# Nanobody mutants against the molybdopterin synthase sulfur carrier subunit

Target, the bacterial molybdopterin synthase sulfur carrier subunit: MQIEIEYFALLREEAGCASETIELQQPTPAAVYACLNERHAFSLPAARLRVAVNDRFTEWNTQLDDGDRVVFIPPVAGG

Starting nanobody, numbered sequentially along the chain: EVQLVESGGGLVQPGGSLRLSCAASGRTDSIPFMGWFRQAPGQEREFVALISLGAGNGDYSDSAKGRFTISRDNAKNTVYLQMNSLKPEDTGVYFCAAFGSAEDLDSYWGQGTQVTVSS

Backbone model:
Amino acid sequence: MQIEIEYFALLREEAGCASETIELQQPTPAAVYACLNERHAFSLPAARLRVAVNDRFTEWNTQLDDGDRVVFIPPVAGG
Amino acid sequence: EVQLVESGGGLVQPGGSLRLSCAASGRTDSIPFMGWFRQAPGQEREFVALISLGAGNGDYSDSAKGRFTISRDNAKNTVYLQMNSLKPEDTGVYFCAAFGSAEDLDSYWGQGTQVTVSS
């Protein structure tokens, strides 16, 4: 299934893009962030972030559906 | 561009209450998330509370749950943080933040308002 990612602030700077799409099997927000962290080597652990799915704040272990839009909200402005 | 102005900070005794306000101006249509972060001297800025302006739900840090309430006034583009049962550990500069706008996925931050909890 495809998951759409939007990056704010420091995460946008570290990813080098404002948004991207990834494909994962039945992921959670935690699994998505782990995958993206391997690609981008983010400086912030998931514990420092808040997560929203389709604009609704959710748990990190909620089940995602195809086409869901996930945002990660960091506690700092960009670089 | 989005400008954020905080107000409502001050000095309060332990157990007291304060209500912070954040007025957003500029290109404020379609801002998806707003909220509050705080920073004590020598500490990293930490999450306090966020509200989704689209979904309407709130998200709170463990230290804020049960004591603080985030709310919005859509007619005035204003977000509030009601802080009850304040403790000295809540002392710091409280920053309003907005994440996203009609034009971009940037973050916007106010100048901060000082909250001091001391006997």

Every binding call comes from a modelled interface, so structures and outcomes alike are computed, not measured.

## L50V, N57D and F99V

As a result of L50V, N57D and F99V, predicted affinity decreases sharply. In the parent sequence, Leu50 and Asn57 of CDR2 rest on target Phe57, while Phe99 of CDR3 covers target Phe8 and Ile73. Two smaller side chains and a new charge may undermine this hydrophobic contact, but the mutant cannot be placed reliably.

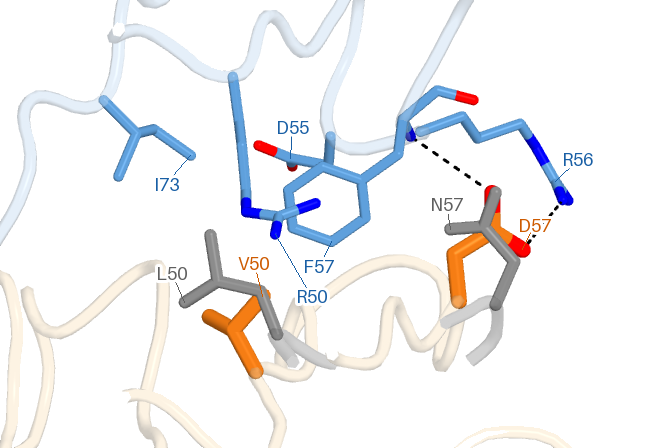
N57D and L50V near target Arg50, Phe57 and Ile73, with old side chains gray, new ones orange and target residues blue. The close-ups each come from a single predicted structure, whose polar contacts are dashed; some don't hold up in repeat predictions, and the text doesn't count them.

## G58T

The G58T mutant's modelled grip on the target is tighter than before, and it becomes the parent sequence. Like the glycine, Thr58 in CDR2 only grazes target Phe57, though framework Glu44 gains packing against target Arg48. Threonine may steady the backbone, since direct contacts explain little.

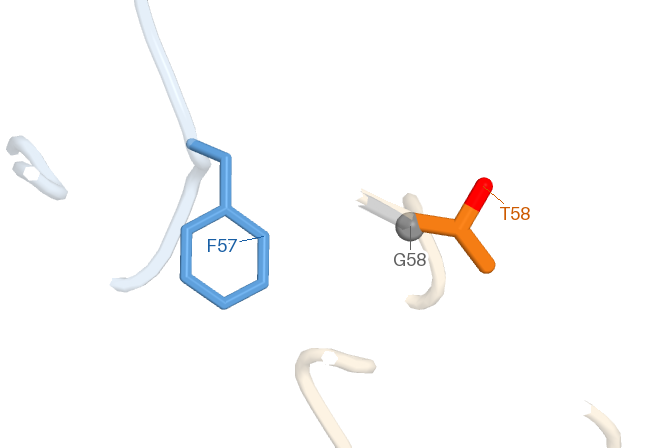
G58T beside target Phe57.

## D106K

Here's the takeaway for D106K: predicted binding holds about steady. Asp106 in CDR3 forms a salt bridge with target Arg12, whereas lysine only brushes Arg12 and Phe8. The bridge therefore seems dispensable in this parent sequence, which keeps its aspartate.

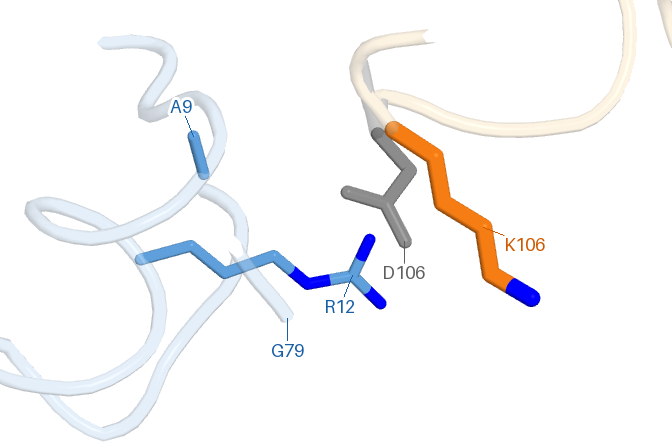
D106K near target Ala9, Arg12 and Gly79.

## P32R, F33Y and G54R

Combining P32R, F33Y and G54R gives a predicted affinity gain, and all three are carried forward. Pro32 in CDR1 and Gly54 in CDR2 offer the target almost nothing. Both arginines form salt bridges with target Asp55, and Arg32 also pairs with target Glu6. Tyr33 keeps the phenylalanine's packing except on target Val71. The new charge pairs plausibly outweigh repulsion from nearby target Arg69, though no mutation is tested alone.

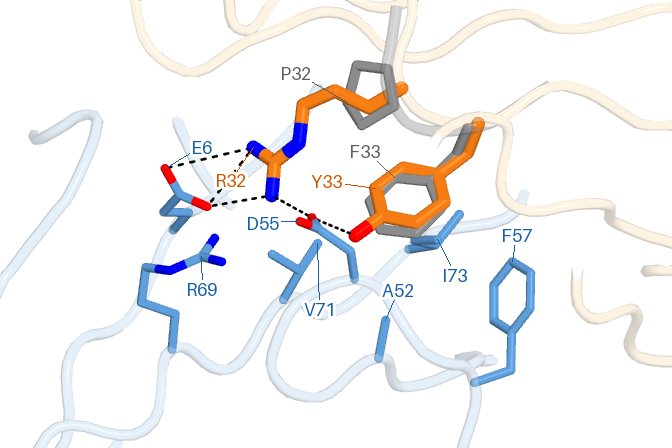
F33Y and P32R among target Glu6, Asp55, Phe57 and Arg69.

## F99Y and L105R

Were the binder to take on F99Y and L105R, the expected result would be improved binding. Tyr99 still covers target Phe8 and Ile73, adding contact with Val76 and a hydrogen bond to the Pro74 backbone. Arg105, also in CDR3, gives up the leucine's packing on target Phe8, Arg12 and Ala18. Framework Arg45 and Ala97 gain contacts with target Ala77 and Val76, respectively. The tyrosine hydroxyl offers a plausible explanation, but the mutations are not separated, and both join the parent sequence.

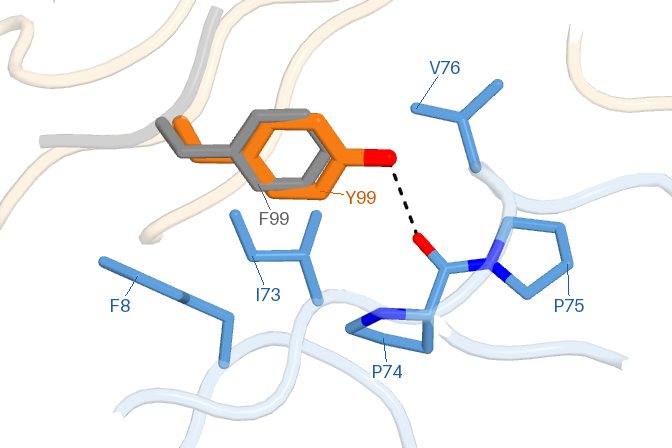
F99Y with target Phe8, Ile73, Pro74 and Val76.

## T58I and Y99W

With T58I and Y99W, binding drops in the model. Ile58 is as peripheral as the threonine. Trp99 stays on target Phe8 and Ile73 but loses Val76 and the Pro74 hydrogen bond, and binder Arg45 and Ala97 lose their holds on the same target tail. The bulkier ring may fit less well here, although Ile58 could contribute.

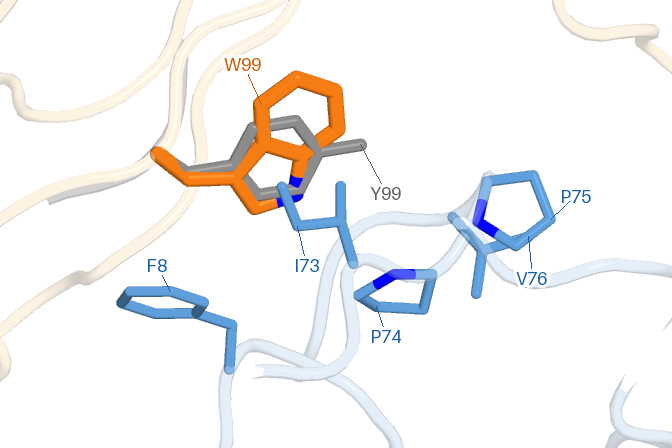
Y99W with target Phe8, Ile73, Pro74 and Val76.

## N57S

As a result of N57S, predicted affinity roughly holds. Serine preserves packing on target Arg56 and the hydrogen bond to the target Phe57 backbone. Binder positions 52 and 57 stop packing on Phe57, and binder Arg54 loses its salt bridge, apparently at little cost. The parent sequence is unchanged.

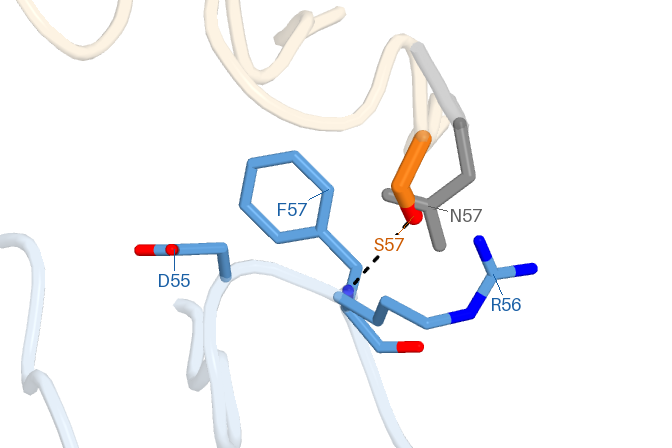
N57S beside target Asp55, Arg56 and Phe57.

## D106Y and Y108F

With D106Y and Y108F in CDR3, the modelled grip is looser than before. Asp106 by now packs on target Phe8, hydrogen-bonds to the Ala9 backbone and pairs with Arg12. Tyrosine trades all this for contact with target Gly79, while Phe108 loses the faint touch Tyr108 has on target Val76. The lost polar contacts may account for the decline.

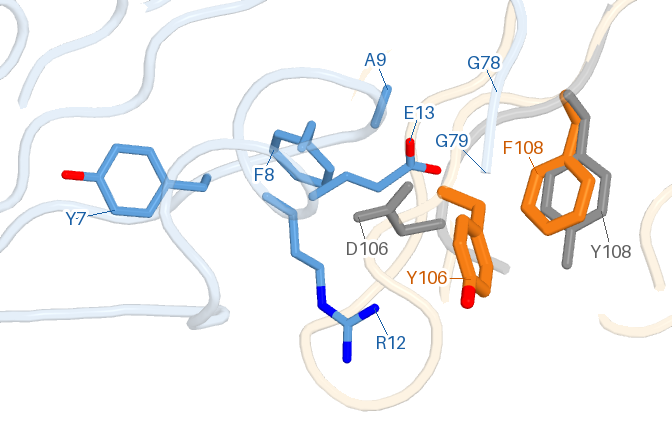
D106Y and Y108F near target Phe8, Ala9, Arg12 and Gly79.

## Y99G

The takeaway for Y99G is that predicted binding deteriorates greatly. Glycine only skims target Phe8, giving up the tyrosine's contacts with Ile73, Pro74 and Val76. Binder Arg45 and Ala97 also lose their contacts with the target's tail. This single mutation marks Tyr99 as an anchor, probably because its ring fills the space between these hydrophobic residues.

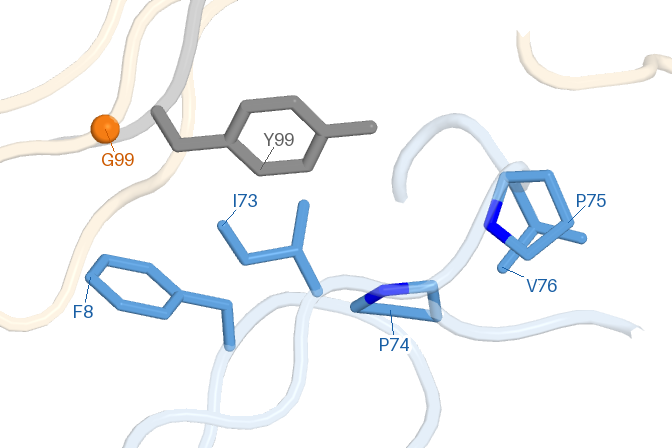
Y99G with target Phe8, Ile73, Pro74 and Val76.

## Y33R and Y99I

The Y33R, Y99I mutant shows a large predicted affinity loss. Both parent tyrosines lie on target Phe8 and Ile73, with Tyr33 extending to Ala52 and Phe57. A charged arginine and a shorter, branched isoleucine probably cover this nonpolar surface poorly, though no dependable pose emerges to confirm it.

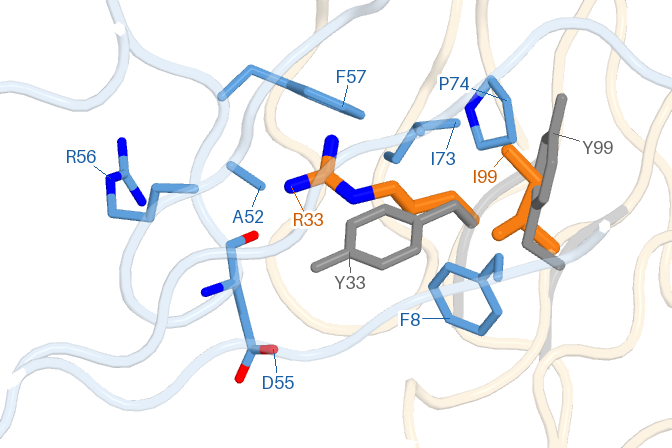
Y33R and Y99I laid onto the parent sequence's pose, near target Phe8, Phe57 and Ile73.

## R32K, A55S and D106Y

Were the binder to adopt R32K, A55S and D106Y, the expected result would be a severe loss of binding. Lys32 pairs with target Glu6 but, unlike arginine, misses Asp55. Ser55 in CDR2 exchanges packing on target Asp55 and Arg56 for a hydrogen bond to the Asp55 backbone. Tyr106 leaves target Phe8, Ala9 and Arg12 for Gly78 and Gly79. These losses may add up.

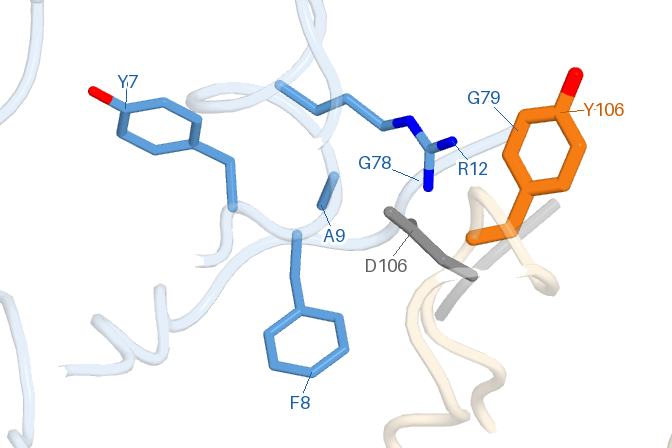
D106Y near target Ala9, Arg12, Gly78 and Gly79.

## R54E and D59E

With R54E and D59E in CDR2, binding drops steeply in the model. Glu54 replaces a salt bridge to target Asp55 with an acid against an acid. Glu59 keeps the aspartate's bridge to target Arg50 and packing on Phe57, while binder Asp106 loses target Phe8 and Ala9. Charge repulsion is a likely factor, though the longer Glu59 may also matter.

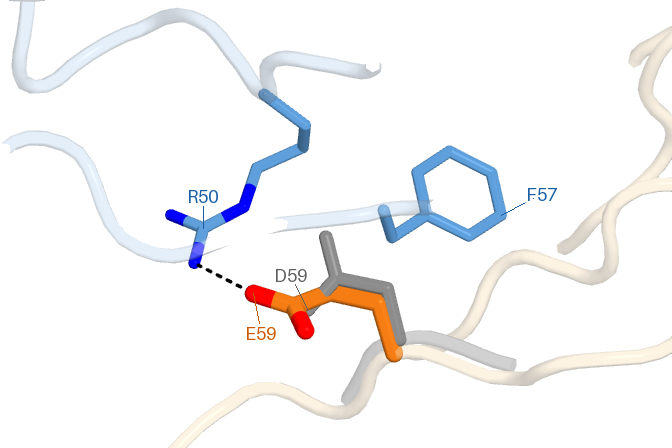
D59E with target Arg50 and Phe57.

## L50F, A102K and D106E

As a result of L50F, A102K and D106E, predicted affinity decreases sharply. Leu50 touches target Arg50, Phe57 and Ile73, but phenylalanine retains only Phe57. Glu106 keeps the bridge to target Arg12 while losing Phe8 and Ala9, and binder Tyr33 also slips off Phe8. Lys102 in CDR3 gains a salt bridge to target Glu4, which apparently cannot offset the poorer packing.

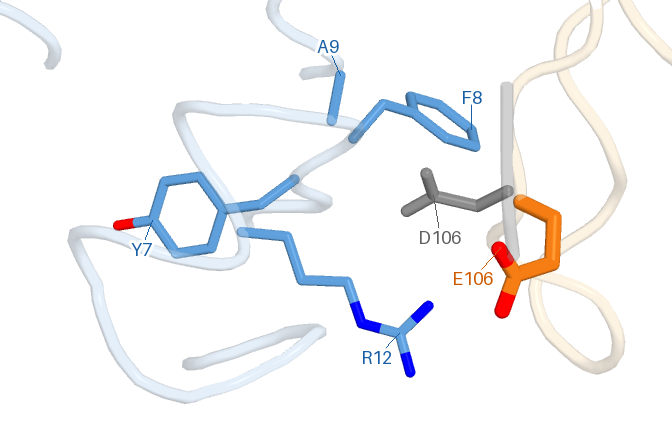
D106E near target Phe8, Ala9 and Arg12.

## Y33L, I51V and A55N

The Y33L, I51V and A55N mutant has a looser predicted grip than before. Leu33 holds only target Ile73, losing Phe8, Ala52 and Phe57, which suggests that leucine cannot span the patch as a ring does. In CDR2, Val51 remains marginal and Asn55 swaps packing for a hydrogen bond to the target Asp55 backbone. Binder Ser52 loses its own bond to that backbone.

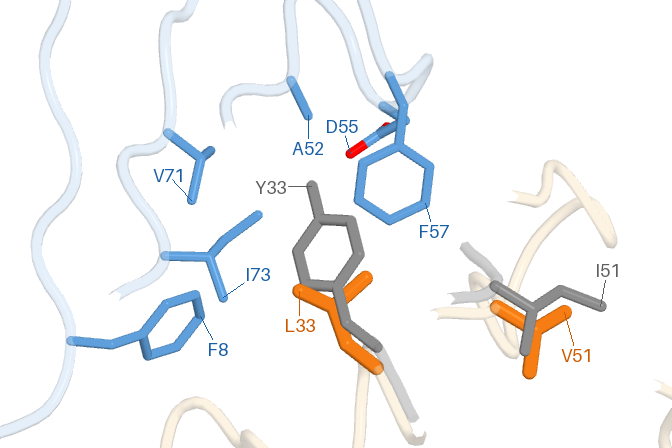
Y33L and I51V near target Phe8, Ala52, Phe57 and Ile73.

## S52G, Y99S and D106E

For S52G, Y99S and D106E, the takeaway is that predicted binding deteriorates greatly. The mutations remove the Tyr99 ring, lengthen the acid facing target Arg12 and strip the side chain from Ser52, which hydrogen-bonds to the target Asp55 backbone. The mutant's placement is too uncertain to read contacts, but Y99G suggests that losing the ring could suffice.

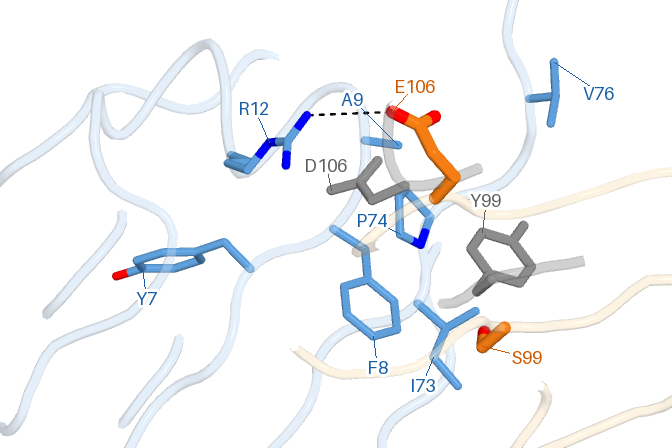
Y99S and D106E near target Phe8, Arg12, Ile73 and Pro74.

## D59E and S107Y

Pairing D59E with S107Y gives a predicted affinity loss. Glu59 still bridges to target Arg50, and Tyr107 in CDR3 packs on target Ala9 and Val76, where serine only brushes Ala9. However, binder Ala97 and Trp109 lose target Val76, and Leu50 loses target Ile73. The larger side chains may displace existing packing more than they add to it.

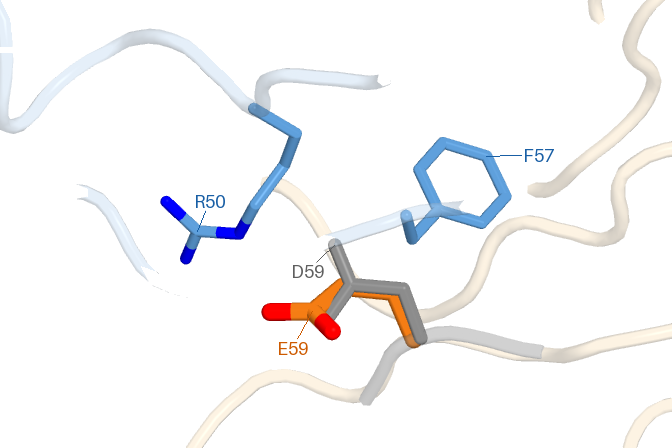
D59E beside target Arg50 and Phe57.

## N57S and G100V

Were the binder to take on N57S and G100V, the expected result would be improved binding, so both enter the parent sequence. Ser57 behaves as it does alone, where it is neutral, which points to G100V. Val100 hardly meets target Phe8, but binder Glu103 and Asp104 gain backbone hydrogen bonds to target Arg12, and Tyr33 regains target Val71. Replacing a flexible glycine may settle CDR3 into a more suitable shape.

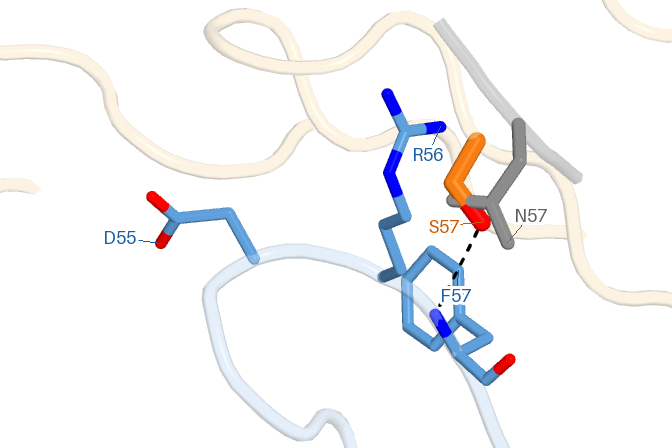
N57S with target Asp55, Arg56 and Phe57.

## V100F and D106I

With V100F and D106I, binding drops steeply in the model. Phe100 makes no more of target Phe8 than valine does. Ile106 has no persistent contact, forfeiting the aspartate's hold on target Phe8, Ala9 and Arg12. A nonpolar residue may suit this polar site poorly, or the bulky Phe100 may disturb the loop.

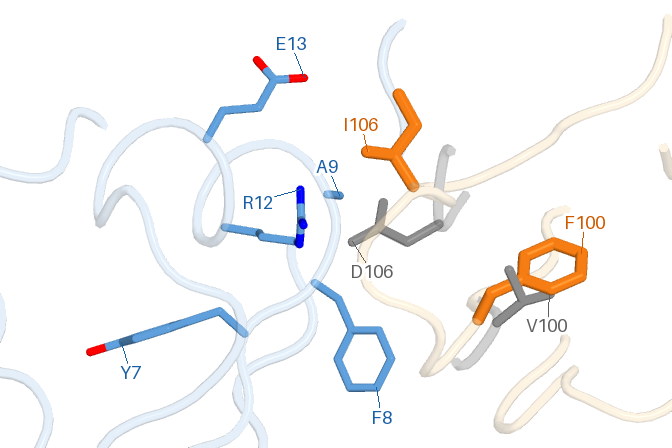
D106I and V100F near target Phe8, Ala9 and Arg12.

## R32D, Y99W and E103G

As a result of R32D, Y99W and E103G, predicted affinity decreases. Asp32 loses the salt bridges to target Glu6 and Asp55 and puts a negative charge near Glu6. With Gly103, the backbone hydrogen bonds from binder positions 102 to 104 to target Arg12 disappear. Trp99 keeps the tyrosine's contacts this time, so the charge reversal and a looser CDR3 seem likelier causes.

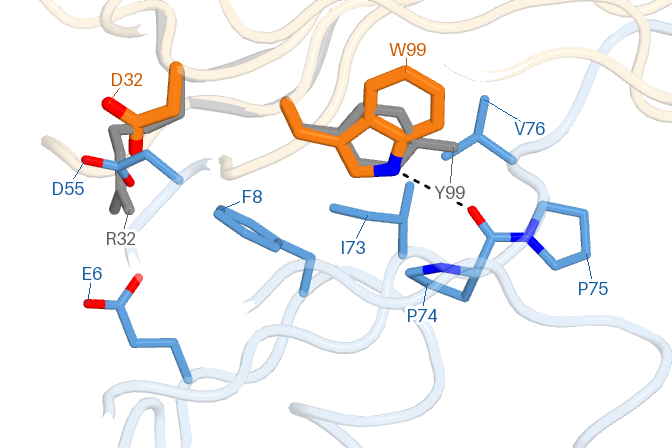
Y99W and R32D near target Glu6, Phe8, Asp55 and Pro74.

## Final sequence

The best design carries P32R, F33Y, G54R, N57S, G58T, F99Y, G100V and L105R. Its interface is modelled with confidence, and it is predicted to bind far better than the starting nanobody.

Final nanobody: EVQLVESGGGLVQPGGSLRLSCAASGRTDSIRYMGWFRQAPGQEREFVALISLRAGSTDYSDSAKGRFTISRDNAKNTVYLQMNSLKPEDTGVYFCAAYVSAEDRDSYWGQGTQVTVSS

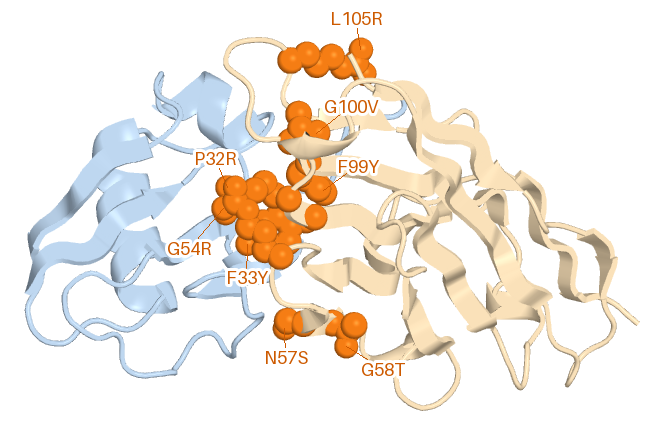
The whole final complex, with the target pale blue, the binder pale orange and side chains that differ from the start as orange spheres.

## What the predictions favor

The predictions favor aromatic rings at binder positions 33 and 99, with Leu50 alongside, covering target Phe8, Phe57 and Ile73. Tyrosine at 99 also reaches the target's Pro74 backbone and Val76, next to where framework Arg45 and Trp109 hold the tail.

Around this core, they favor complementary charges: binder Arg32 and Arg54 toward target Asp55, with Arg32 also reaching Glu6, and binder Glu44, Asp59 and Asp106 toward target Arg48, Arg50 and Arg12, respectively. Asp106 tolerates lysine in an early parent sequence, but every later mutant that replaces it, always with other mutations, fares worse. Thr58 and Val100 appear to help through backbone shape, and position 57 accepts asparagine or serine.

The clearest thing to avoid is removing the ring at binder position 99. On evidence from combined mutations, the predictions also disfavor a nonaromatic residue at 33, acids at 32 or 54, resizing Leu50 and lengthening Asp59.